Side-chain replacements in a minibinder against Phytoplasma RuvA

The target was RuvA from Phytoplasma, a subunit of the Holliday junction branch migration complex. Its site consisted of helices and loops that presented nonpolar side chains among polar and charged groups.

Target sequence: MYYYIKGKIVEINKNSVIVDNHGIGYHIHFCNPYLFHIEQEVKLFLYYYIKDNIRDLYGFTEMKFLAFFKKLISIPGIGPKSAIVITNTEFFQETQTAIEQNNIAYLMKFPGIGKKTAQQIIFHLQNNLVTPKTQANTFVLNPKQTDVKDALMNLGFNAKQVENIIYKIDSNQSLELMIKEALKLLINK

Starting binder, 87 residues: SELLEFLVSVRGSNYYAFGDADVSEDEIREDARWVLEQDPSFREAGEAVLRALRDGASSAELLRRIGEYAAAFNRLPGFPERIRAAQ

Modelled complex:
């Protein structure tokens, strides 16, 4: 069974890449193929999905994404096409945070993920992701900062962006004014 | 429009936040336009948030509008995958 491949990106498709390894082109499903360029040398960790007559390779840039994908596939009702989208590397930390914080709305933005499925993801994965604090390490937010962070993430900003600016916001203001100030920092830099 | 520029800012920030995305501004803007075309109720929800911000709505009203916006966004089809569709 394949564990990883090293090779060169020779084709980029909507939901996959072709990696050339010593003259053999491997068709590898990948969530964000636009992260690659033609001729780019890569190492991808692989999941070989075998079901009935289906033989598909799913690719990940790091082992942590592969591990998360495997956990998702273990959930009833989640197949590899949904799991690969949820394991989006650009939003990986946001997805982990959303699971930790019961953010159903965030998870539902993924294709094929409704409210019931989002609840299943949180139910099955939340305990496996729990740490004393978020993986954003030692950031301690007061209740108003937490509400501002949640609101900004609901507007589509990722947790890292919010955490980078949240301590610059005066917490003695109303929540509305804090959100306006945060948006100014996030948009107009 | 103001909502289009808001979406461009949010989407651009998401793609640059990981530091390994090579996404052009044209691709980000195309993505934002596509999103706004998918559902008039999403457009209305986004405009309601922007009006609440301009008009100094109460914190409760602003959070309500943001929640409605998030719900409308989450009903959109396969959004994160569409940027690279045009090749």

All structures and binding outcomes here were computed, and none was measured. Each variant was made from the best design so far, called the baseline, and compared with it. Replacements always refer to the binder.

1. Asn14Leu/Ala21Ile/Ser59Lys changed two hydrogen-bonding residues and a loop alanine with no stable target contact. Asn14 in helix 1 had bonded to the backbone of target Gly156, and Ser59 in helix 4 to that of target Glu176. Of the two designs, the baseline was predicted to be the better binder by far. The variant could not be placed reliably on the target, perhaps because leucine has no polar group and lysine is too long to stand in for serine.

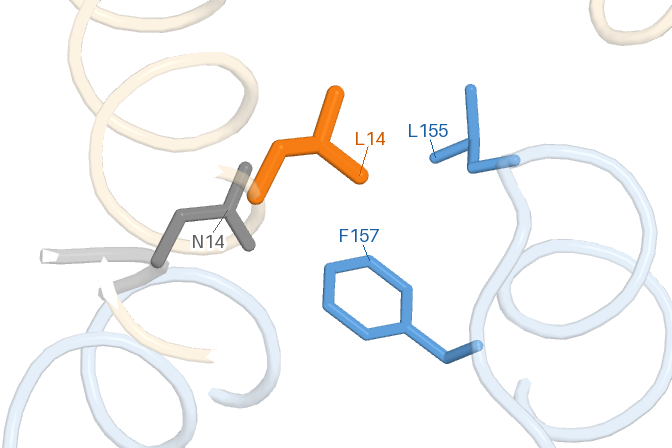
Asn14Leu near target Leu155 and Phe157, with the old side chain gray, the new one orange and target residues blue. These views use one predicted model apiece and draw its polar contacts as dashes; only those that persist from model to model count as bonds in the text.

2. Glu30Ala/Arg51Ala removed charged side chains from helices 2 and 3, neither in steady contact with the target. The variant's predicted affinity increased, and it became the baseline. The binder shifted on the target, but neither alanine made a lasting contact, so direct interactions did not explain the gain.

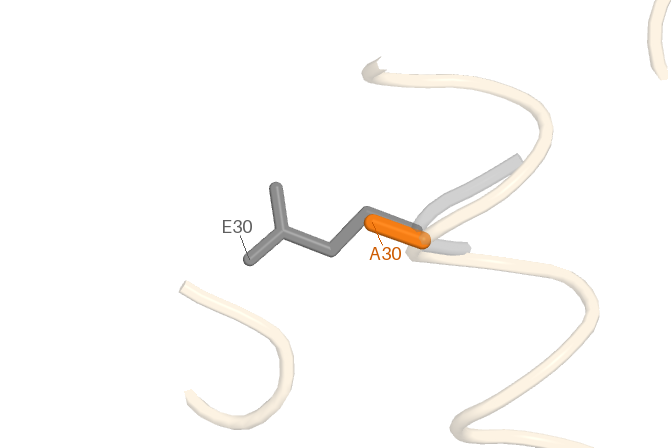
Glu30Ala, with no target residue near enough to draw.

3. Ala17Ser/Ala57Ser/Leu62Asn made three positions polar. Ala17 in helix 1 had grazed target Asn158, loop residue Ala57 had grazed target Glu176, and Leu62 in helix 4 had rested against target Glu176 and Ile179. The replacements were predicted to leave a much poorer binder. No dependable complex emerged. A likely contributor was Leu62Asn, since a small amide is a poor partner for an isoleucine.

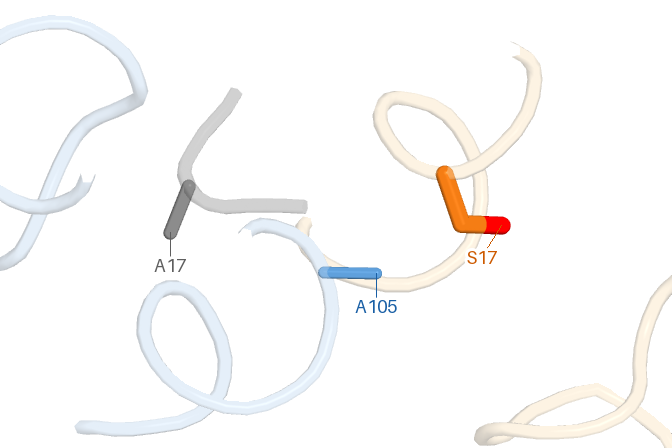
Ala17Ser with target Ala105.

4. Phe18Met/Ala48Arg/Ala70Ser spanned helices 1, 3 and 4. Phe18 had brushed target Asn158, Ala48 had no regular partner, and Ala70 had lain against target Asn154. Our calculations indicated that the set was roughly neutral toward complex formation, and it was not kept. In a shifted pose, Met18 met target Phe91, Ser70 stayed on target Asn154, and Arg48 remained out of contact. Serine was apparently small enough to occupy alanine's place.

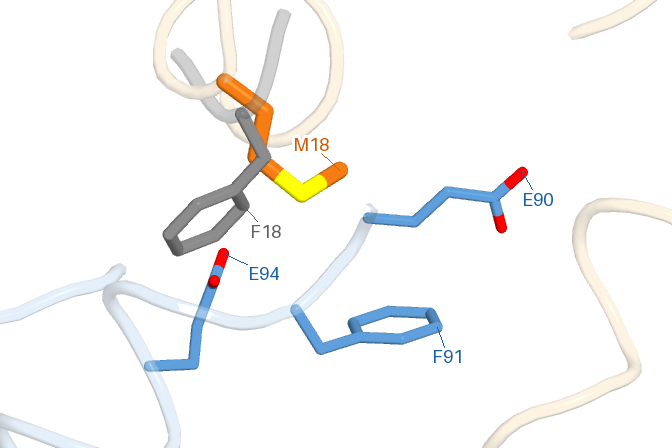
Phe18Met with target Glu90, Phe91 and Glu94.

5. Glu27Ser/Tyr69Glu changed a helix 2 residue outside the interface and a helix 4 tyrosine that had covered target Leu155. Against the baseline, the pair was predicted to lose heavily on binding. Modelling found no trustworthy arrangement, plausibly because a carboxylate is costly to bury against leucine and lacks the ring's packing surface.

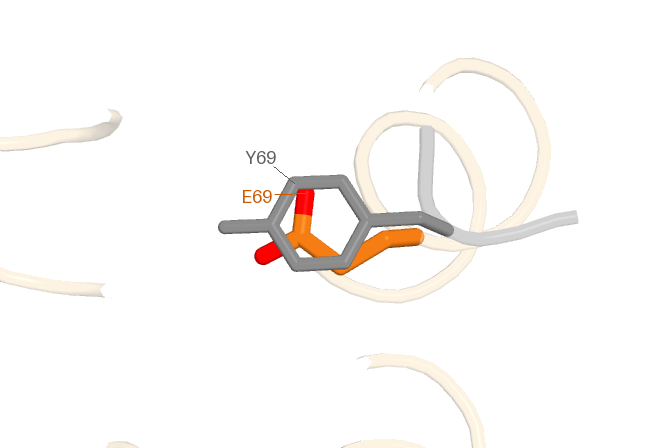
Tyr69Glu, with the earlier binder overlaid on the new pose.

6. Phe6Gly/Glu27Val/Leu62Pro replaced the noncontacting Glu27 and two packing residues. Phe6 in helix 1 had touched target Leu155 and Ile187, and Leu62 had touched target Glu176 and Ile179. Afterward, the binder was expected to bind far more loosely. Its position on the target was uncertain. Glycine and proline both tend to destabilize helices, so the fold may have suffered along with the packing.

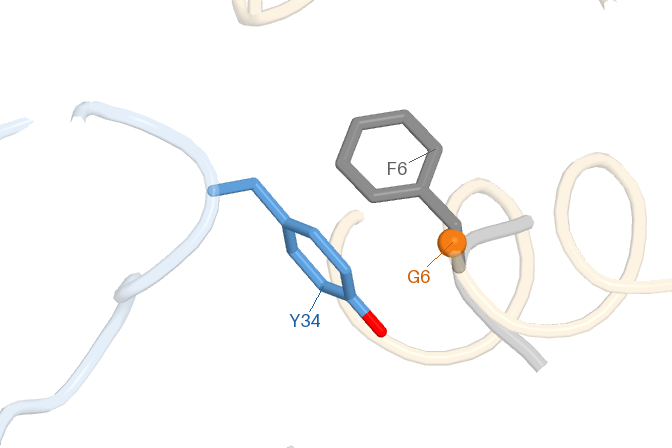
Phe6Gly with target Tyr34.

7. Ala51Arg/Leu53Ile restored arginine at a noncontacting position and altered a nearby leucine in helix 3. Leu53 had nestled against target Lys180 and Leu183, with its backbone hydrogen-bonded to that lysine. Of the two designs, the baseline was the far better binder in the prediction. The pose moved, and Ile53 kept both packing partners but lost the hydrogen bond, while Leu63 gained contact with target Leu175. Arg51 still had no steady partner, which suggested that isoleucine's branching near the backbone fitted position 53 poorly.

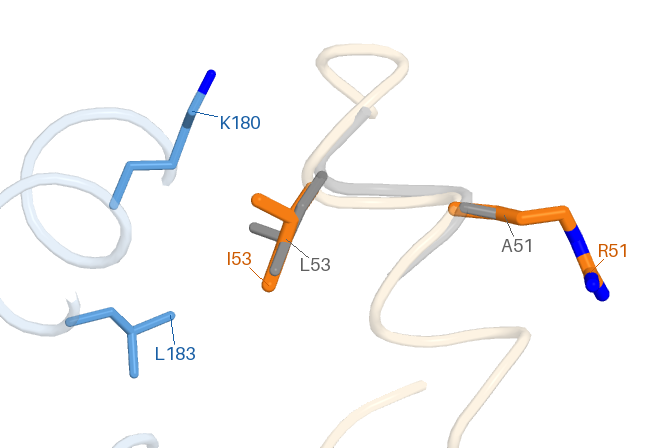
Leu53Ile and Ala51Arg with target Lys180 and Leu183.

8. Val10Met/Phe18Leu altered helix 1, where Val10 had sat on target Gly156 and Phe157, and Phe18 had skimmed target Asn158. The variant's computed affinity decreased. Met10 added target Leu155 to its partners and Leu18 reached target Phe110, but the binder moved and Ser13 lost its hydrogen bond to target Gln161. The longer methionine may have nudged the helix out of position.

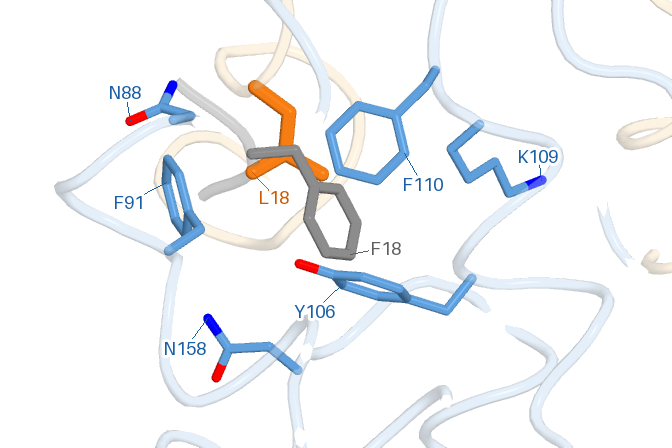
Phe18Leu among target residues including Phe91, Phe110 and Asn158.

9. Val10Ala/Leu53Ile/Tyr69Phe made three conservative replacements. Val10 had contacted target Gly156 and Phe157, Leu53 target Lys180 and Leu183, and Tyr69 target Leu155. Together the changes were predicted to produce a much poorer binder. No reliable pose was obtained. Leu53Ile was again a suspect, as in variant 7, though trimming the other two side chains could have added to the loss.

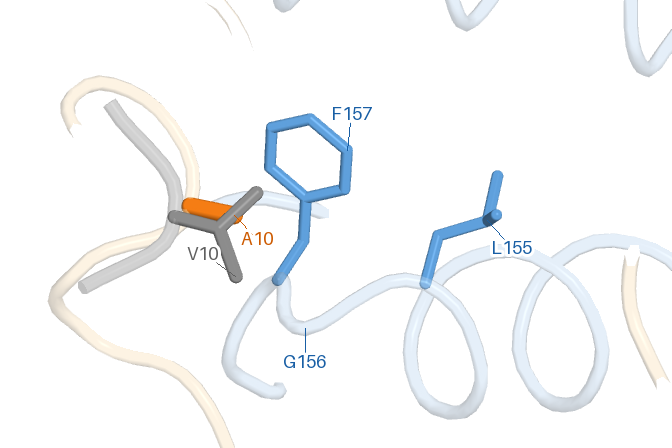
Val10Ala with target Leu155, Gly156 and Phe157.

10. Phe18Leu/Leu63Val shrank two lightly engaged residues: Phe18, near target Asn158, and Leu63 of helix 4, near target Ala151, Leu175 and Ile179. Our calculations indicated little effect on complex formation, and the baseline stayed. With the binder repositioned, Leu18 had no stable partner, Val63 leaned on target Leu175, and Ile66 gained target Ile179. Helix 4 seemed able to settle around a smaller nonpolar residue.

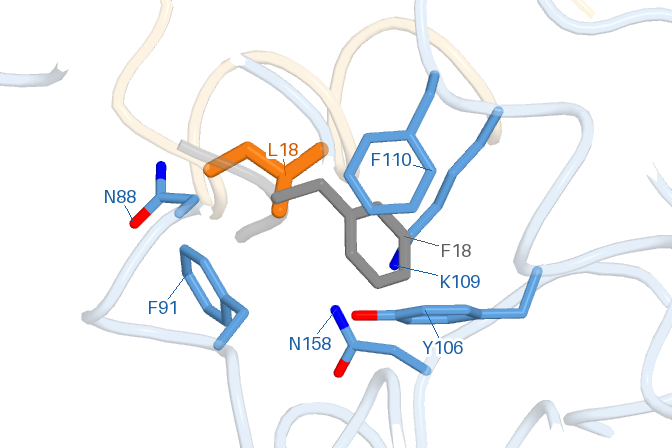
Phe18Leu with target Asn88, Phe91, Tyr106, Lys109, Phe110 and Asn158.

11. Phe18Met/Tyr69Phe replaced the ring that grazed target Asn158 and removed the hydroxyl from the ring on target Leu155. The pair was predicted to lose to the baseline on binding. The pose changed, with Met18 out of steady contact and Phe69 still on target Leu155. Because Phe18Met had been tolerated in variant 4, the missing hydroxyl was the likelier cause, although the contacts did not show why.

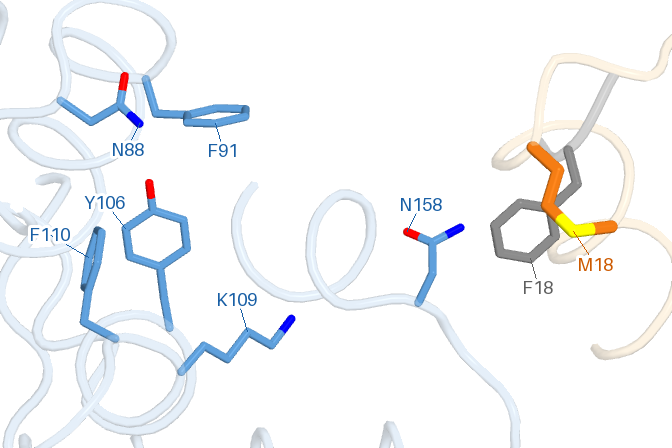
Phe18Met with target residues including Phe91, Tyr106 and Asn158.

12. Val49Ala/Leu53Phe/Phe79Trp changed helix 3 and a loop. Val49 had been in marginal contact with target Leu155, Leu53 had engaged target Lys180 and Leu183, and loop residue Phe79 had no consistent partner. After these replacements, binding was expected to be much looser. The complex could not be modelled with confidence. Given the isoleucine variants, position 53 may have needed leucine's particular shape, but it was never changed alone.

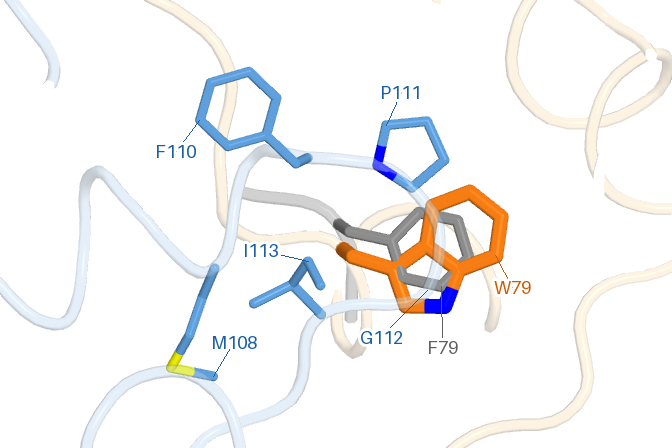
Phe79Trp with target Met108, Phe110, Pro111, Gly112 and Ile113.

13. Ser13Ile/Leu63Gln reversed the polarity of two positions. Ser13 in helix 1 had hydrogen-bonded to target Gln161, and Leu63 had lightly touched target Ala151, Leu175 and Ile179. Between variant and baseline, the predicted better binder was the baseline, by a wide margin. No pose was convincing. Isoleucine cannot reproduce a hydroxyl's bonding, and glutamine probably suited the nonpolar patch less well than valine had in variant 10.

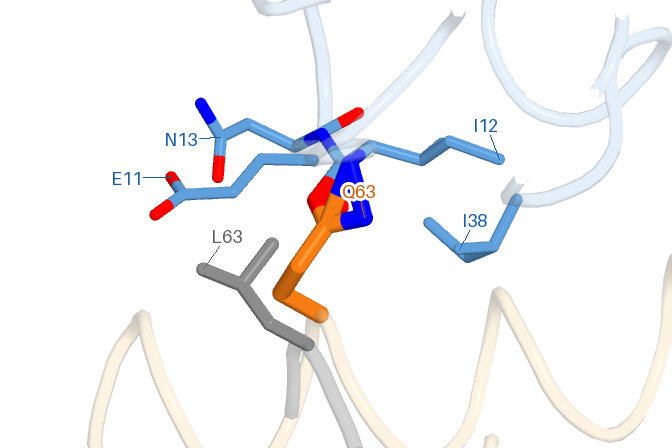
Leu63Gln with target Glu11, Ile12, Asn13 and Ile38.

14. Leu3Ile/Leu7Phe/Gly12Leu changed three helix 1 residues that had no persistent target contact. The variant's modelled affinity increased, and all three replacements were carried forward. The new side chains made no steady contact either, but the pose shifted. Ser13 gained one hydrogen bond from its backbone to target Gln161 and another to the backbone of target Leu186. Replacing glycine may have steadied the helix, or internal repacking may have positioned it better.

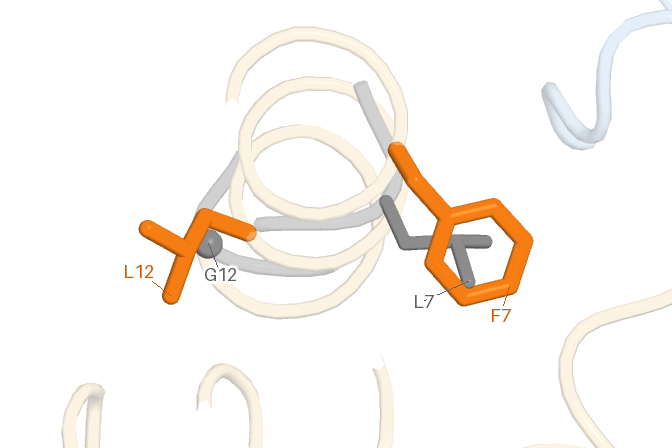
Gly12Leu and Leu7Phe, with no target residue near enough to draw.

15. Phe6Met/Asn14His altered two contacts in helix 1. Phe6 had pressed against target Leu155, Leu183 and Ile187, and Asn14 had bonded to the backbones of target Gly156 and Asn158. The pair was predicted to leave a poorer binder. Met6 retained only target Ile187, and His14 kept only the Gly156 bond. As the binder moved, His14, Ala17 and Phe18 met target Phe91, and Tyr16 met target Tyr34. However, Ser9 left target Ile187 and Ser13 lost both recently gained bonds, losses that apparently outweighed the new packing.

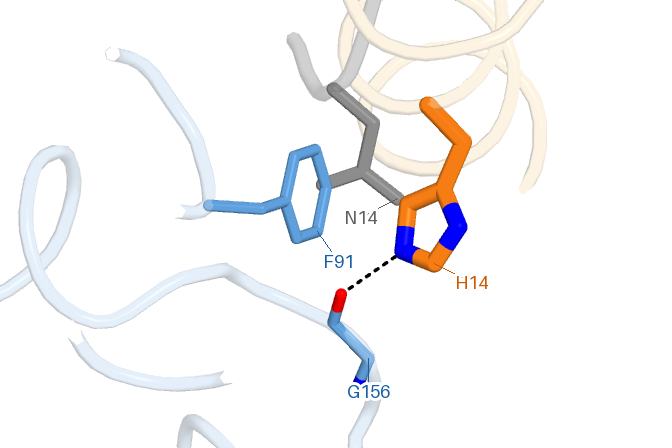
Asn14His with target Phe91 and Gly156.

16. Ser13Tyr/Tyr69Thr enlarged one contact residue and shortened another. Ser13 had touched target Phe157 and bonded to target Gln161 and Leu186, while Tyr69 had rested on target Leu155. Our calculations indicated that the pair strongly disfavored complex formation. The binding geometry was unresolved. Tyrosine may have crowded the serine's space, and threonine may have been too short to cover the target leucine.

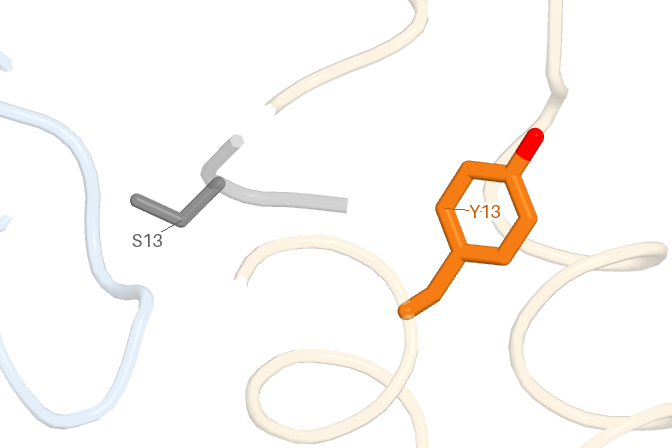
Ser13Tyr, with the earlier binder overlaid on the new pose.

17. Phe18Met/Phe73Ala removed two rings. In this baseline, Phe18 had lain against target Asn158, and Phe73 in helix 4 had no sustained contact. The variant was predicted to win on binding and became the baseline. In the adjusted pose, Met18 fitted against target Phe91, Tyr106 and Phe110, while Ala73 stayed clear. Phe7 gained target Leu155 and Phe157, and Phe6 traded target Leu155 for Phe157. Ser9 lost target Ile187, and Val10 lost target Gly156. Flexible, sulfur-bearing methionine suits aromatic neighbors, but variants 4 and 11 had carried it without improving. Any benefit therefore probably depended on Phe73Ala or on the earlier helix 1 replacements.

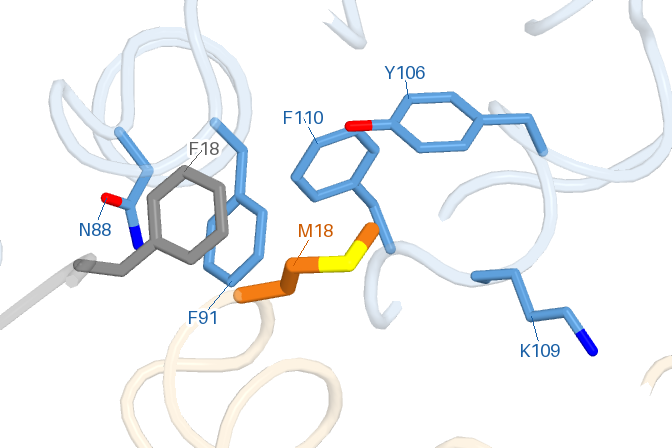
Phe18Met with target Asn88, Phe91, Tyr106, Lys109 and Phe110.

18. Phe6Tyr/Phe7Arg added a hydroxyl and a charge to helix 1. Phe6 had contacted target Phe157 and Ile187, and Phe7 target Leu155, Phe157 and Leu183. After this change, the binder was expected to bind far more loosely. No credible placement was found, probably because polar groups were hard to bury against such a hydrophobic surface.

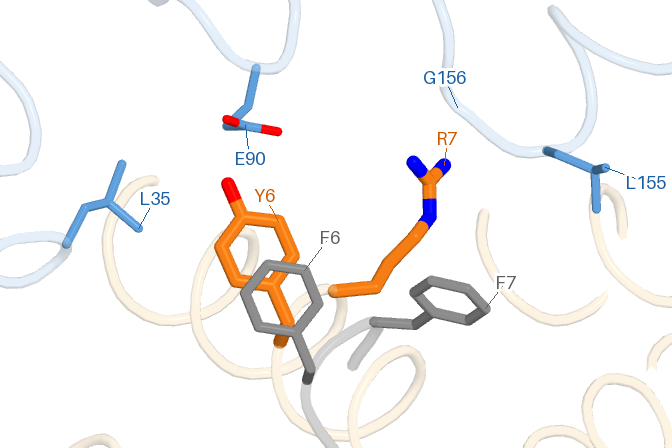
Phe7Arg and Phe6Tyr with target Leu35, Glu90, Leu155 and Gly156.

The best design overall was variant 17, which differed from the start by Leu3Ile/Leu7Phe/Gly12Leu/Phe18Met/Glu30Ala/Arg51Ala/Phe73Ala. It was predicted to bind far better than the starting design, and its interface was modelled with confidence.

Final sequence: SEILEFFVSVRLSNYYAMGDADVSEDEIRADARWVLEQDPSFREAGEAVLAALRDGASSAELLRRIGEYAAAANRLPGFPERIRAAQ

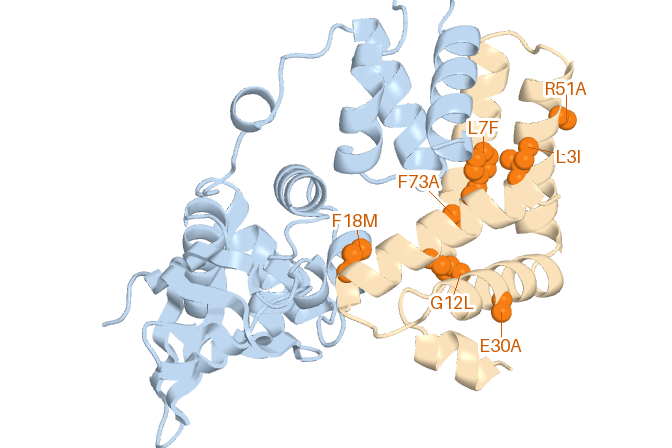
The final complex, with the target pale blue, the binder pale orange and side chains that differ from the start as orange spheres.

The predictions favored a binder that covered target Leu155, Phe157, Leu183 and Ile187 with hydrophobic side chains, supplied by Phe6, Phe7, Val10, Leu53, Ile66 and Tyr69. Leucine appeared preferable at 53 and tyrosine at 69, even over close relatives. Leu62 and a nonpolar residue at 63 extended the packing along target Leu175, Glu176 and Ile179. In the final design, Met18 lay against the aromatic cluster of target Phe91, Tyr106 and Phe110, and Phe79 covered target Lys109, Phe110 and Pro111. Short polar residues provided hydrogen bonds, Asn14 to target Gly156, Asn158 and Gln161, and Ser59 to the backbone of target Glu176.

The predictions disfavored variants with polar or charged replacements at binder positions 6, 7, 62, 63 and 69, helix breakers at packing positions, or bulkier residues at 13, 14 and 59. Replacements outside the interface also brought predicted gains, whereas extra contacts alone did not ensure one. Every variant combined several replacements, so the preference at any single position remained an inference.